Designing a minibinder against a MarR family regulator

The target is a MarR family transcriptional regulator from Gammaproteobacteria.

Target sequence: MTSPILSSELRRFIYTIDSIPELEAMLLLHQVLTQVWDENSIAKRLYVSNQDAAVMLQKIAAAGICRVVQEPSQGFIYHPASDELGELIDQLAIYYPRNLIEVTNMIHSKASSSSRVQQFADAFKFFKDK

Starting binder sequence: SLREEIRQLRELMEENLAEMRELRAAYDEVVREIEASGDENREEKLRRARRAFRELYSEQTDDYNVLSRLRRDRLEELRNQ

Computed backbone of the complex, before any changes:
Amino acid sequence: MTSPILSSELRRFIYTIDSIPELEAMLLLHQVLTQVWDENSIAKRLYVSNQDAAVMLQKIAAAGICRVVQEPSQGFIYHPASDELGELIDQLAIYYPRNLIEVTNMIHSKASSSSRVQQFADAFKFFKDK
Amino acid sequence: SLREEIRQLRELMEENLAEMRELRAAYDEVVREIEASGDENREEKLRRARRAFRELYSEQTDDYNVLSRLRRDRLEELRNQ
């Protein structure tokens, strides 16, 4: 019945997550340990593009949270690289639904929606300077 | 409270929409500049601009859609209280 406290370790883990869809994707993987996900099933569940879902799954795999499998179908299955990482994701799965706004603000502020506009603008400033 | 969460999610969605509009405006300005330049490499520059825009706009759209779903879930929870 108790909510976990936002430890320094969980806080640091949340700061490694690049987007709210990425957080949602890792928690979908976590929900059912034997369920295989691919970009199509993630995209349908989260209402994101297949291309972005594929990128998210690759990032989550590179972070050691899931692994690629070929059986029973090709895709990704929840597989934390260490017990410590698994415990962090267990804690996040409990903490996030009970602290939705805090967690979404942490990710949104870090990812910074202004960062994308600025990234685009910066990428093309060099046209004028060549 | 649920009402406060719903309000804060709406604020995040509005911030997201504002950024989507800003990104579109930045893209349109860059396209106008490339087309006006007469640069022999303008087609390559246009392709690069379009790709960068599509990638960033898609990411912003994904954020908006997930925020919208989170808000809808909270509205449904409030109606069931």

Nothing here is measured in the lab: all structures and effects on binding are computed predictions.

Can the V30K variant out-bind the starting design, our first incumbent?

Prediction: No, it ties. Binder V30, in helix 1, rests against target F120, F124 and F127. Lysine keeps F120 and F124, perhaps through its long hydrocarbon stem, but lets go of F127, as does binder I34. The starting design stays.

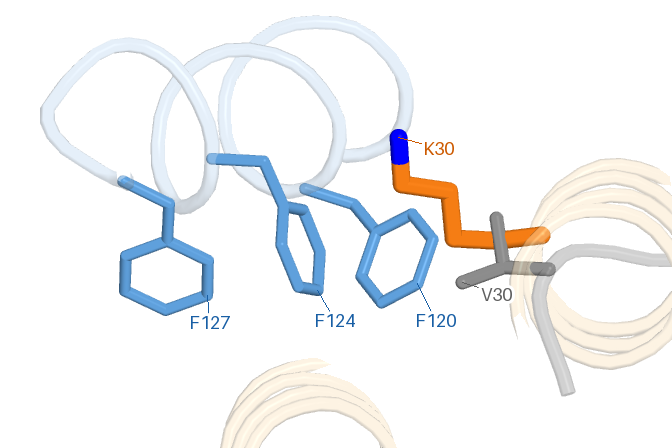
V30K beside target F120, F124 and F127, with the old side chain gray, the new one orange and target residues blue. In every panel, a dashed line is a polar contact in that particular model; the text goes by what most predictions agree on, which may be fewer bonds.

What consequence does E15D have for binding to the target?

Prediction: Essentially none. This helix 1 position only grazes target H108, whether it holds glutamate or the shorter aspartate, so there is probably little to gain or lose. The mutation is dropped.

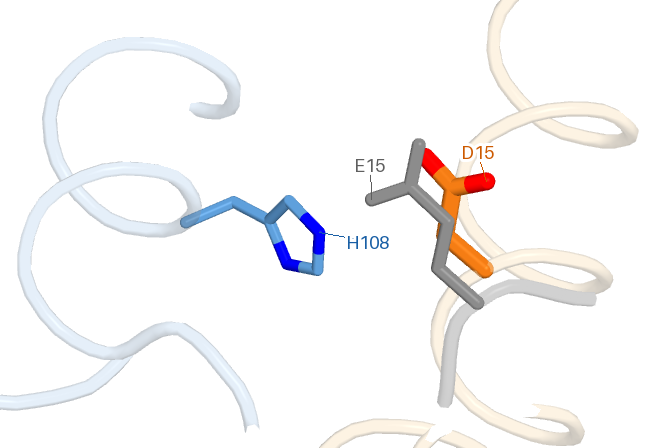
E15D with target H108.

Would you expect E5A+A49G to loosen the binder's hold?

Prediction: Yes, it loosens, and the pair is rejected. In helix 1, alanine still meets target I101 as E5 did. In helix 2, binder A49 lies against target F124, whereas glycine merely brushes F120. Binder I34 and A52 also lose target F127 and F124, respectively. Glycine removes a methyl group and tends to destabilize helices, making it a plausible cause, but neither mutation is tested alone.

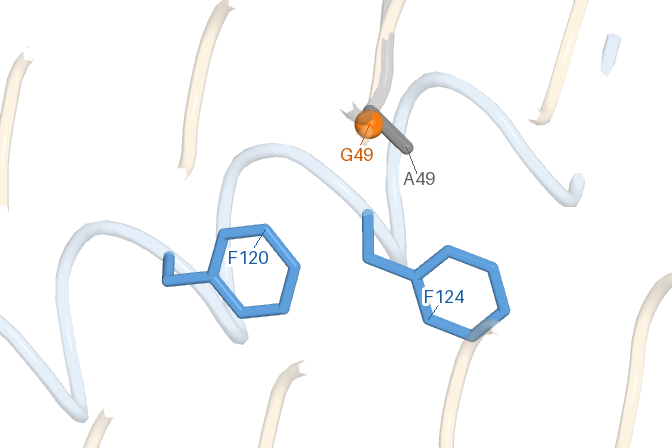
A49G with target F120 and F124.

What is the impact of E33R on binding strength?

Prediction: It is about the same. Reversing the charge in helix 1 trades a salt bridge to target K128 for contact with target F126, while binder I34 and K45 leave target F127. The bridge appears dispensable, and the incumbent stands.

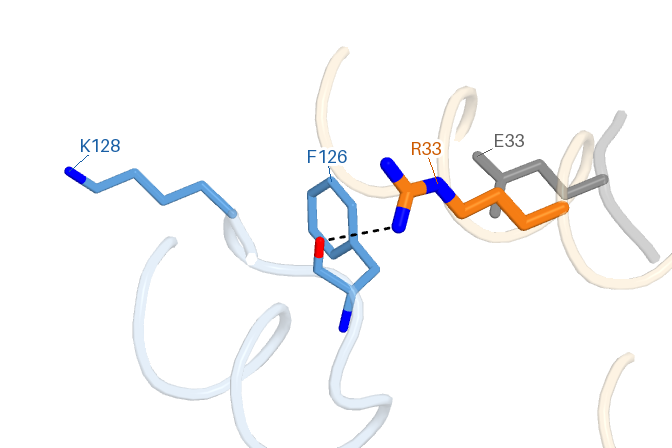
E33R with target F126 and K128.

How does the D62H variant stack up against the incumbent?

Prediction: Far behind it. Binder D62, in helix 2, nestles against target V48 and D52 and hydrogen bonds to the backbone of the target's loop residue S49, despite the like charge on D52. With histidine, no reliable bound arrangement emerges, so there are no new contacts to read. A bulky ring may fit poorly where a small carboxylate sits comfortably. D62 is retained.

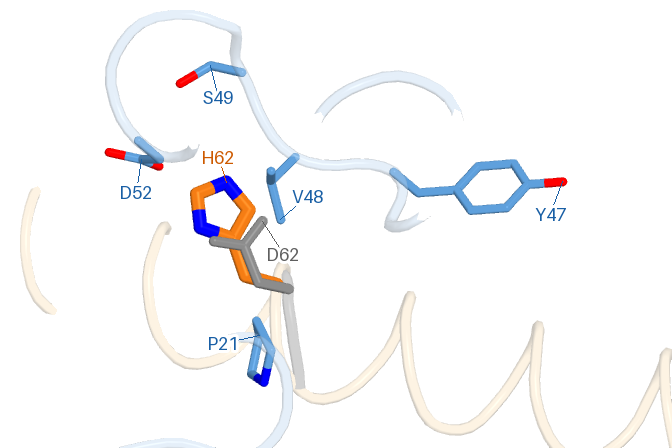
D62H with target V48, S49 and D52.

What is the likely effect of E19Q?

Prediction: Likely no real change. Binder E19, in helix 1, skims target S112 and V117, and glutamine skims S115 and V117. Such a marginal position seems to have little use for its charge. The incumbent stays.

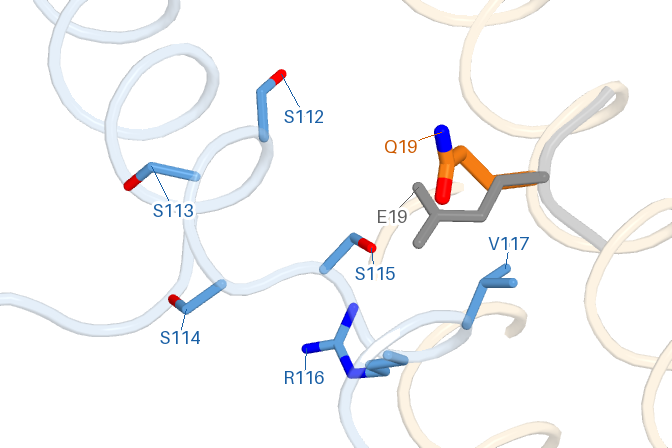
E19Q with target S112, S115 and V117.

Can E22P+E59Q out-bind the incumbent?

Prediction: No, it ties. Position 22 has only a glancing contact with target V117 before and after. In helix 2, glutamine replaces E59's salt bridge to target R116 with a hydrogen bond and stays nestled against it. Proline can distort a helix, and binder L23 and A26 do lose target F120, yet the pair shows no clear net cost. Neither is kept.

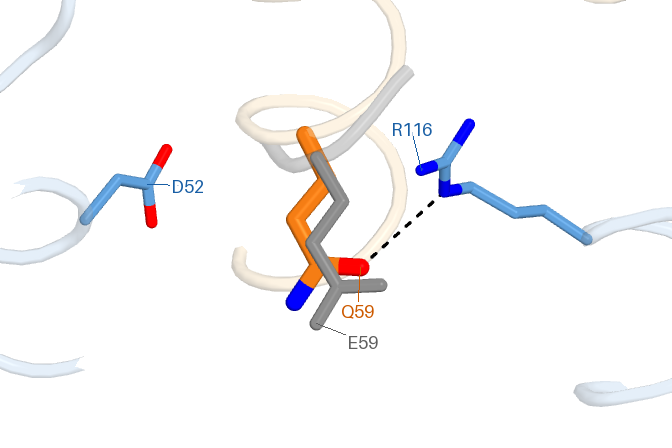
E59Q with target D52 and R116.

What does N65I+L70K do to binding?

Prediction: Binding becomes weaker. Both sit in helix 2. Isoleucine leans on target Y47 but cannot make the side-chain hydrogen bond that N65 offers its backbone. Lysine gives up L70's hydrophobic contact with target L100 for a salt bridge to target E24. Helix 1 contacts also rearrange. The new interactions apparently do not repay the lost ones, though the blame cannot be divided. Both are discarded.

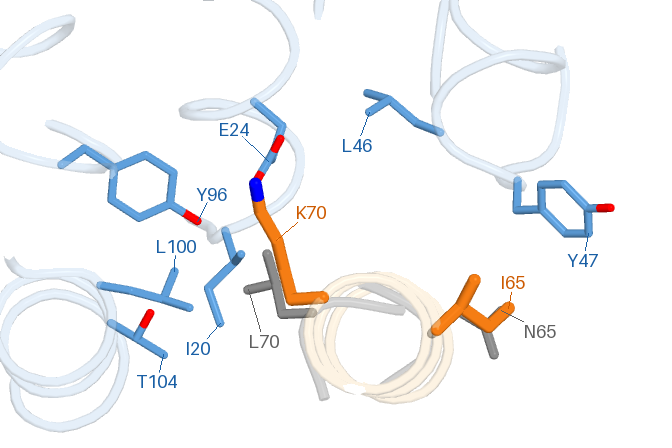
N65I+L70K with target E24, Y47 and L100.

Would you expect E19Q+S58K to weaken the binder's grip?

Prediction: Yes, it weakens. Binder Q19 now hydrogen bonds to target S112. In helix 2, S58's hydrogen bond to target D52 becomes a lysine salt bridge, and binder D62 loses its contact with D52. Since E19Q alone is neutral, S58K is the likelier cause: the long lysine may disturb a close fit that serine allows. The pair is rejected.

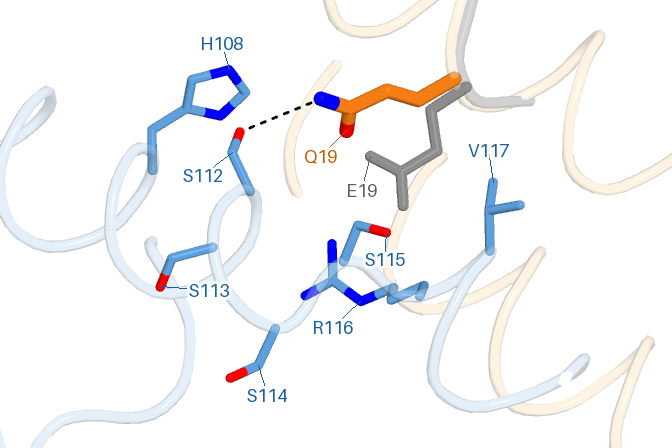
E19Q with target S112, S115 and V117.

What impact does L23P have on binding strength?

Prediction: It decreases. Binder L23, in helix 1, covers target V117 and F120, while proline reaches only V117. Binder F53 picks up F120, but I34 and K45 lose target F127. Proline is smaller and lacks the backbone NH that a helix uses, so lost packing and helix strain could both contribute. Leucine stays.

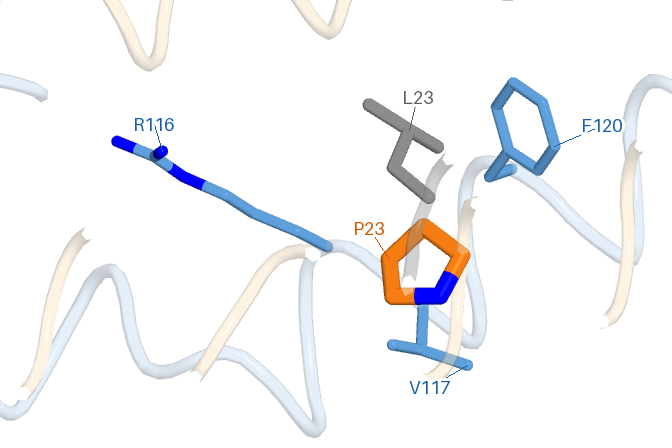
L23P with target V117 and F120.

How does the E5Q variant compare with the incumbent?

Prediction: Roughly level. Glutamine lies against target I101 just as glutamate does, although binder I34 slips off target F127. This contact does not seem to need a charge. E5Q is not adopted.

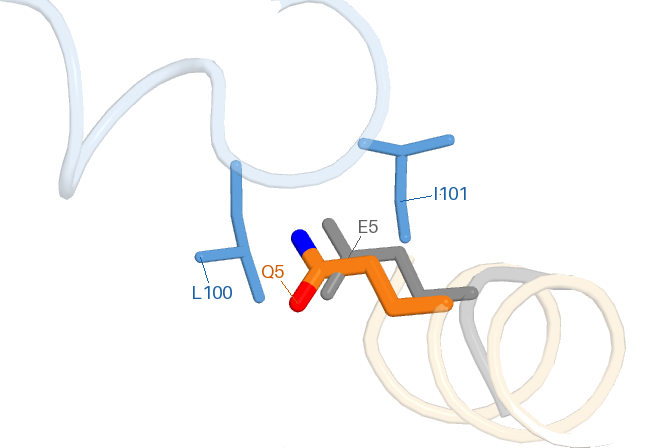
E5Q with target L100 and I101.

What is the likely effect of E33D+D62E?

Prediction: Likely no real change. The shorter D33 loses the salt bridge and hardly reaches target K128, and the longer E62 makes no stable target contact. The binder shifts, with its E5 moving from target I101 to P97 and L100, and its Q8 hydrogen bonding to the P97 backbone. These contacts may compensate, so D62 is not indispensable in every pose. The incumbent remains.

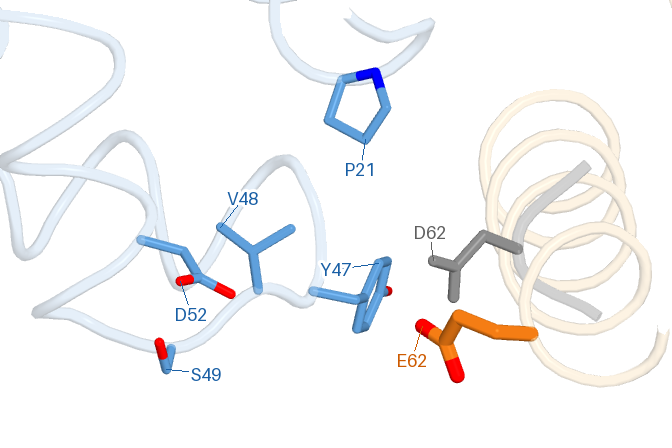
D62E with target V48, S49 and D52.

Can the Q60R variant out-bind the incumbent?

Prediction: No, it falls short. Binder Q60, in helix 2, lies along target R116 and hydrogen bonds to it. Arginine puts a positive charge beside that positive side chain, and binder D63 loses its salt bridge to R116 as well. Repulsion is the natural inference, and Q60 is kept.

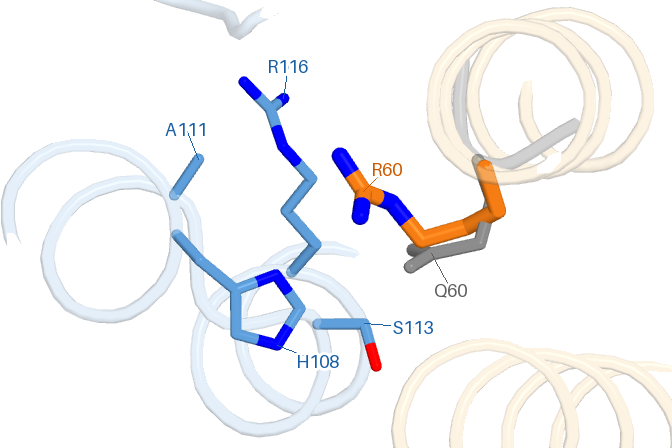
Q60R with target R116.

What consequence does K45R+D63V have for binding?

Prediction: Binding becomes stronger. In helix 2, binder position 45 moves from target F127 to F126, and position 63 trades its salt bridge with target R116 for contact with target P21. Binder F53 gains target F120, while Q60 loses its hydrogen bond to R116. Valine against a nonpolar proline ring may be worth more than the ion pair, but neither mutation is isolated. Both enter the new incumbent.

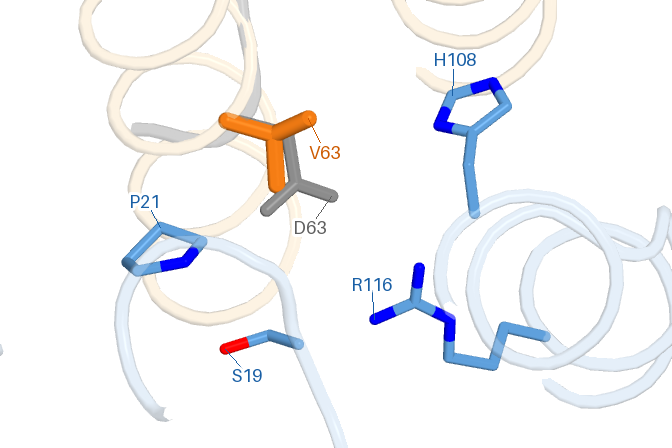
D63V with target P21 and R116.

Would you expect E59V to loosen the binder's hold?

Prediction: No, the hold is about the same. Valine gives up the salt bridge to target R116 and only grazes it and target D52, while binder Q60 settles against R116. As the earlier glutamine variant suggests, position 59 seems not to need its charge. E59V is dropped.

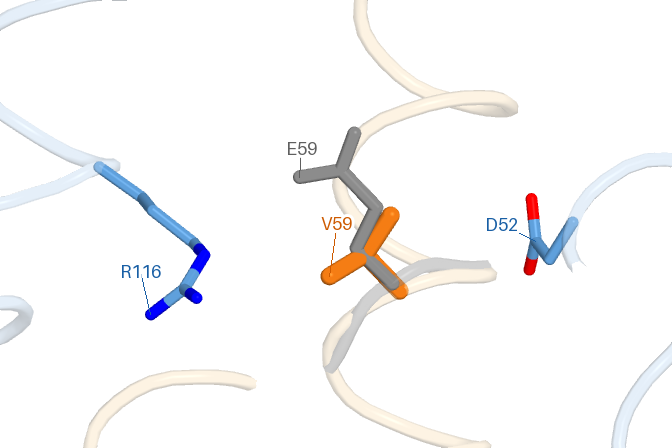
E59V with target D52 and R116.

How does L12T affect binding strength?

Prediction: It increases. In helix 1, both leucine and threonine contact target H108. Farther away, binder I34 gains target F124 and binder R48 gains target F127, while binder A49 loses F124. A smaller, more polar residue may suit the histidine's surroundings, but the contacts do not clearly explain the gain. L12T joins K45R+D63V in the incumbent.

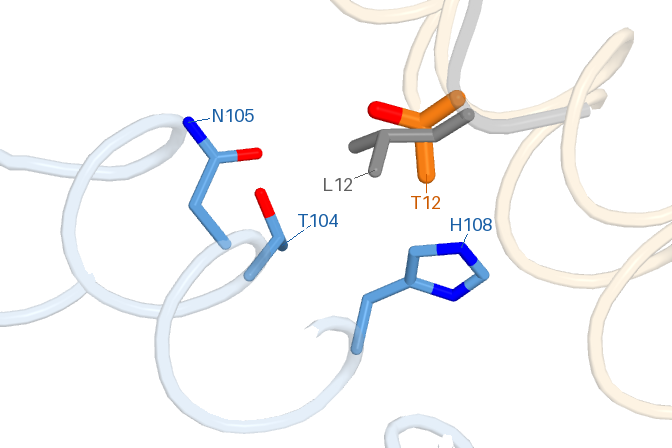
L12T with target T104, N105 and H108.

How does the E22D variant stack up against the incumbent?

Prediction: Roughly level. In this incumbent, binder E22 hydrogen bonds to target S113. The shorter aspartate loses that bond and just brushes target V117, while binder E19 gains a hydrogen bond to target S112. One may offset the other, and E22 stays.

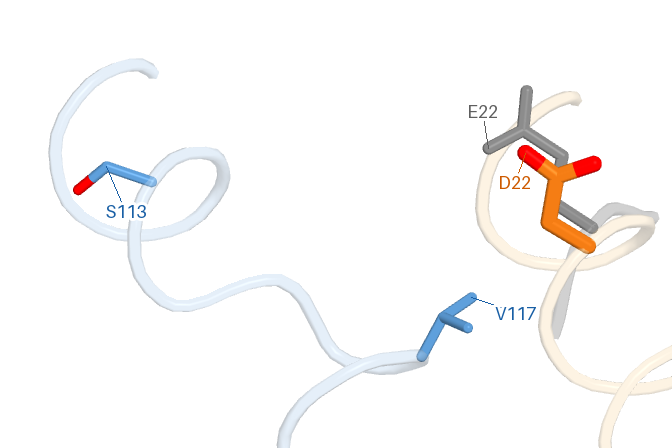
E22D with target S113 and V117.

What is the likely effect of R69M?

Prediction: Likely a gain in binding. Binder R69, in helix 2, forms a salt bridge with target E24 and touches target Y47, but also sits near the positive target R45. Methionine fits against target L46 and Y47, and binder V66 gains L46 too. Better hydrophobic packing and relief from repulsion plausibly outweigh the lost bridge. R69M is kept.

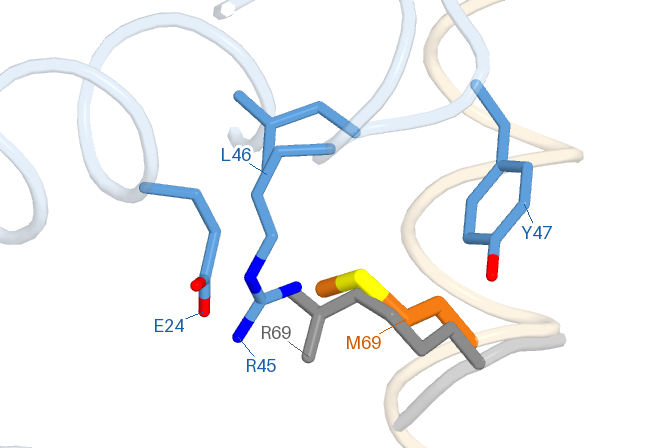
R69M with target E24, R45, L46 and Y47.

The best design overall carries L12T+K45R+D63V+R69M. It is predicted to bind far better than the start, with a confidently modelled interface.

Final binder sequence: SLREEIRQLRETMEENLAEMRELRAAYDEVVREIEASGDENREERLRRARRAFRELYSEQTDVYNVLSMLRRDRLEELRNQ

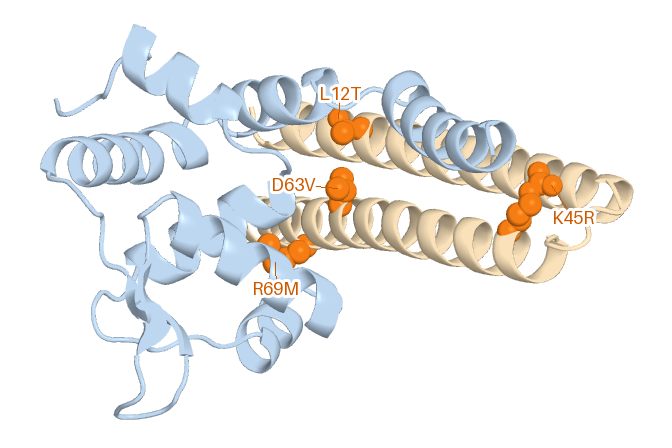
The final complex, with the target pale blue, the binder pale orange and side chains that differ from the start as orange spheres.

What does this target want from a binder? The predictions favor nonpolar side chains along its hydrophobic surfaces. Binder L23, Y27, V30, A52, F53 and L56 gather around target F120. Binder V63, V66, L67 and M69 cover target I20, P21, L46 and Y47, while L70 and R74 meet target L100. Binder E5, Q8 and L9 rest on target I101, and threonine is preferred to leucine at binder position 12, beside target H108.

Among polar contacts, the predictions favor keeping the compact S58, D62 and N65 of the binder, which hydrogen bond to target D52 and the backbone of S49 and Y47, and a neutral Q60 beside target R116. Salt bridges count for less: those from binder positions 33, 59, 63 and 69 can each be lost in designs predicted to hold level or improve.

The predictions argue against histidine at binder position 62, proline at 23, and arginine facing the target's arginines at 60 or 69. With less certainty, because they are tried only in pairs, they also disfavor lysine at 58 or 70, isoleucine at 65 and glycine at 49.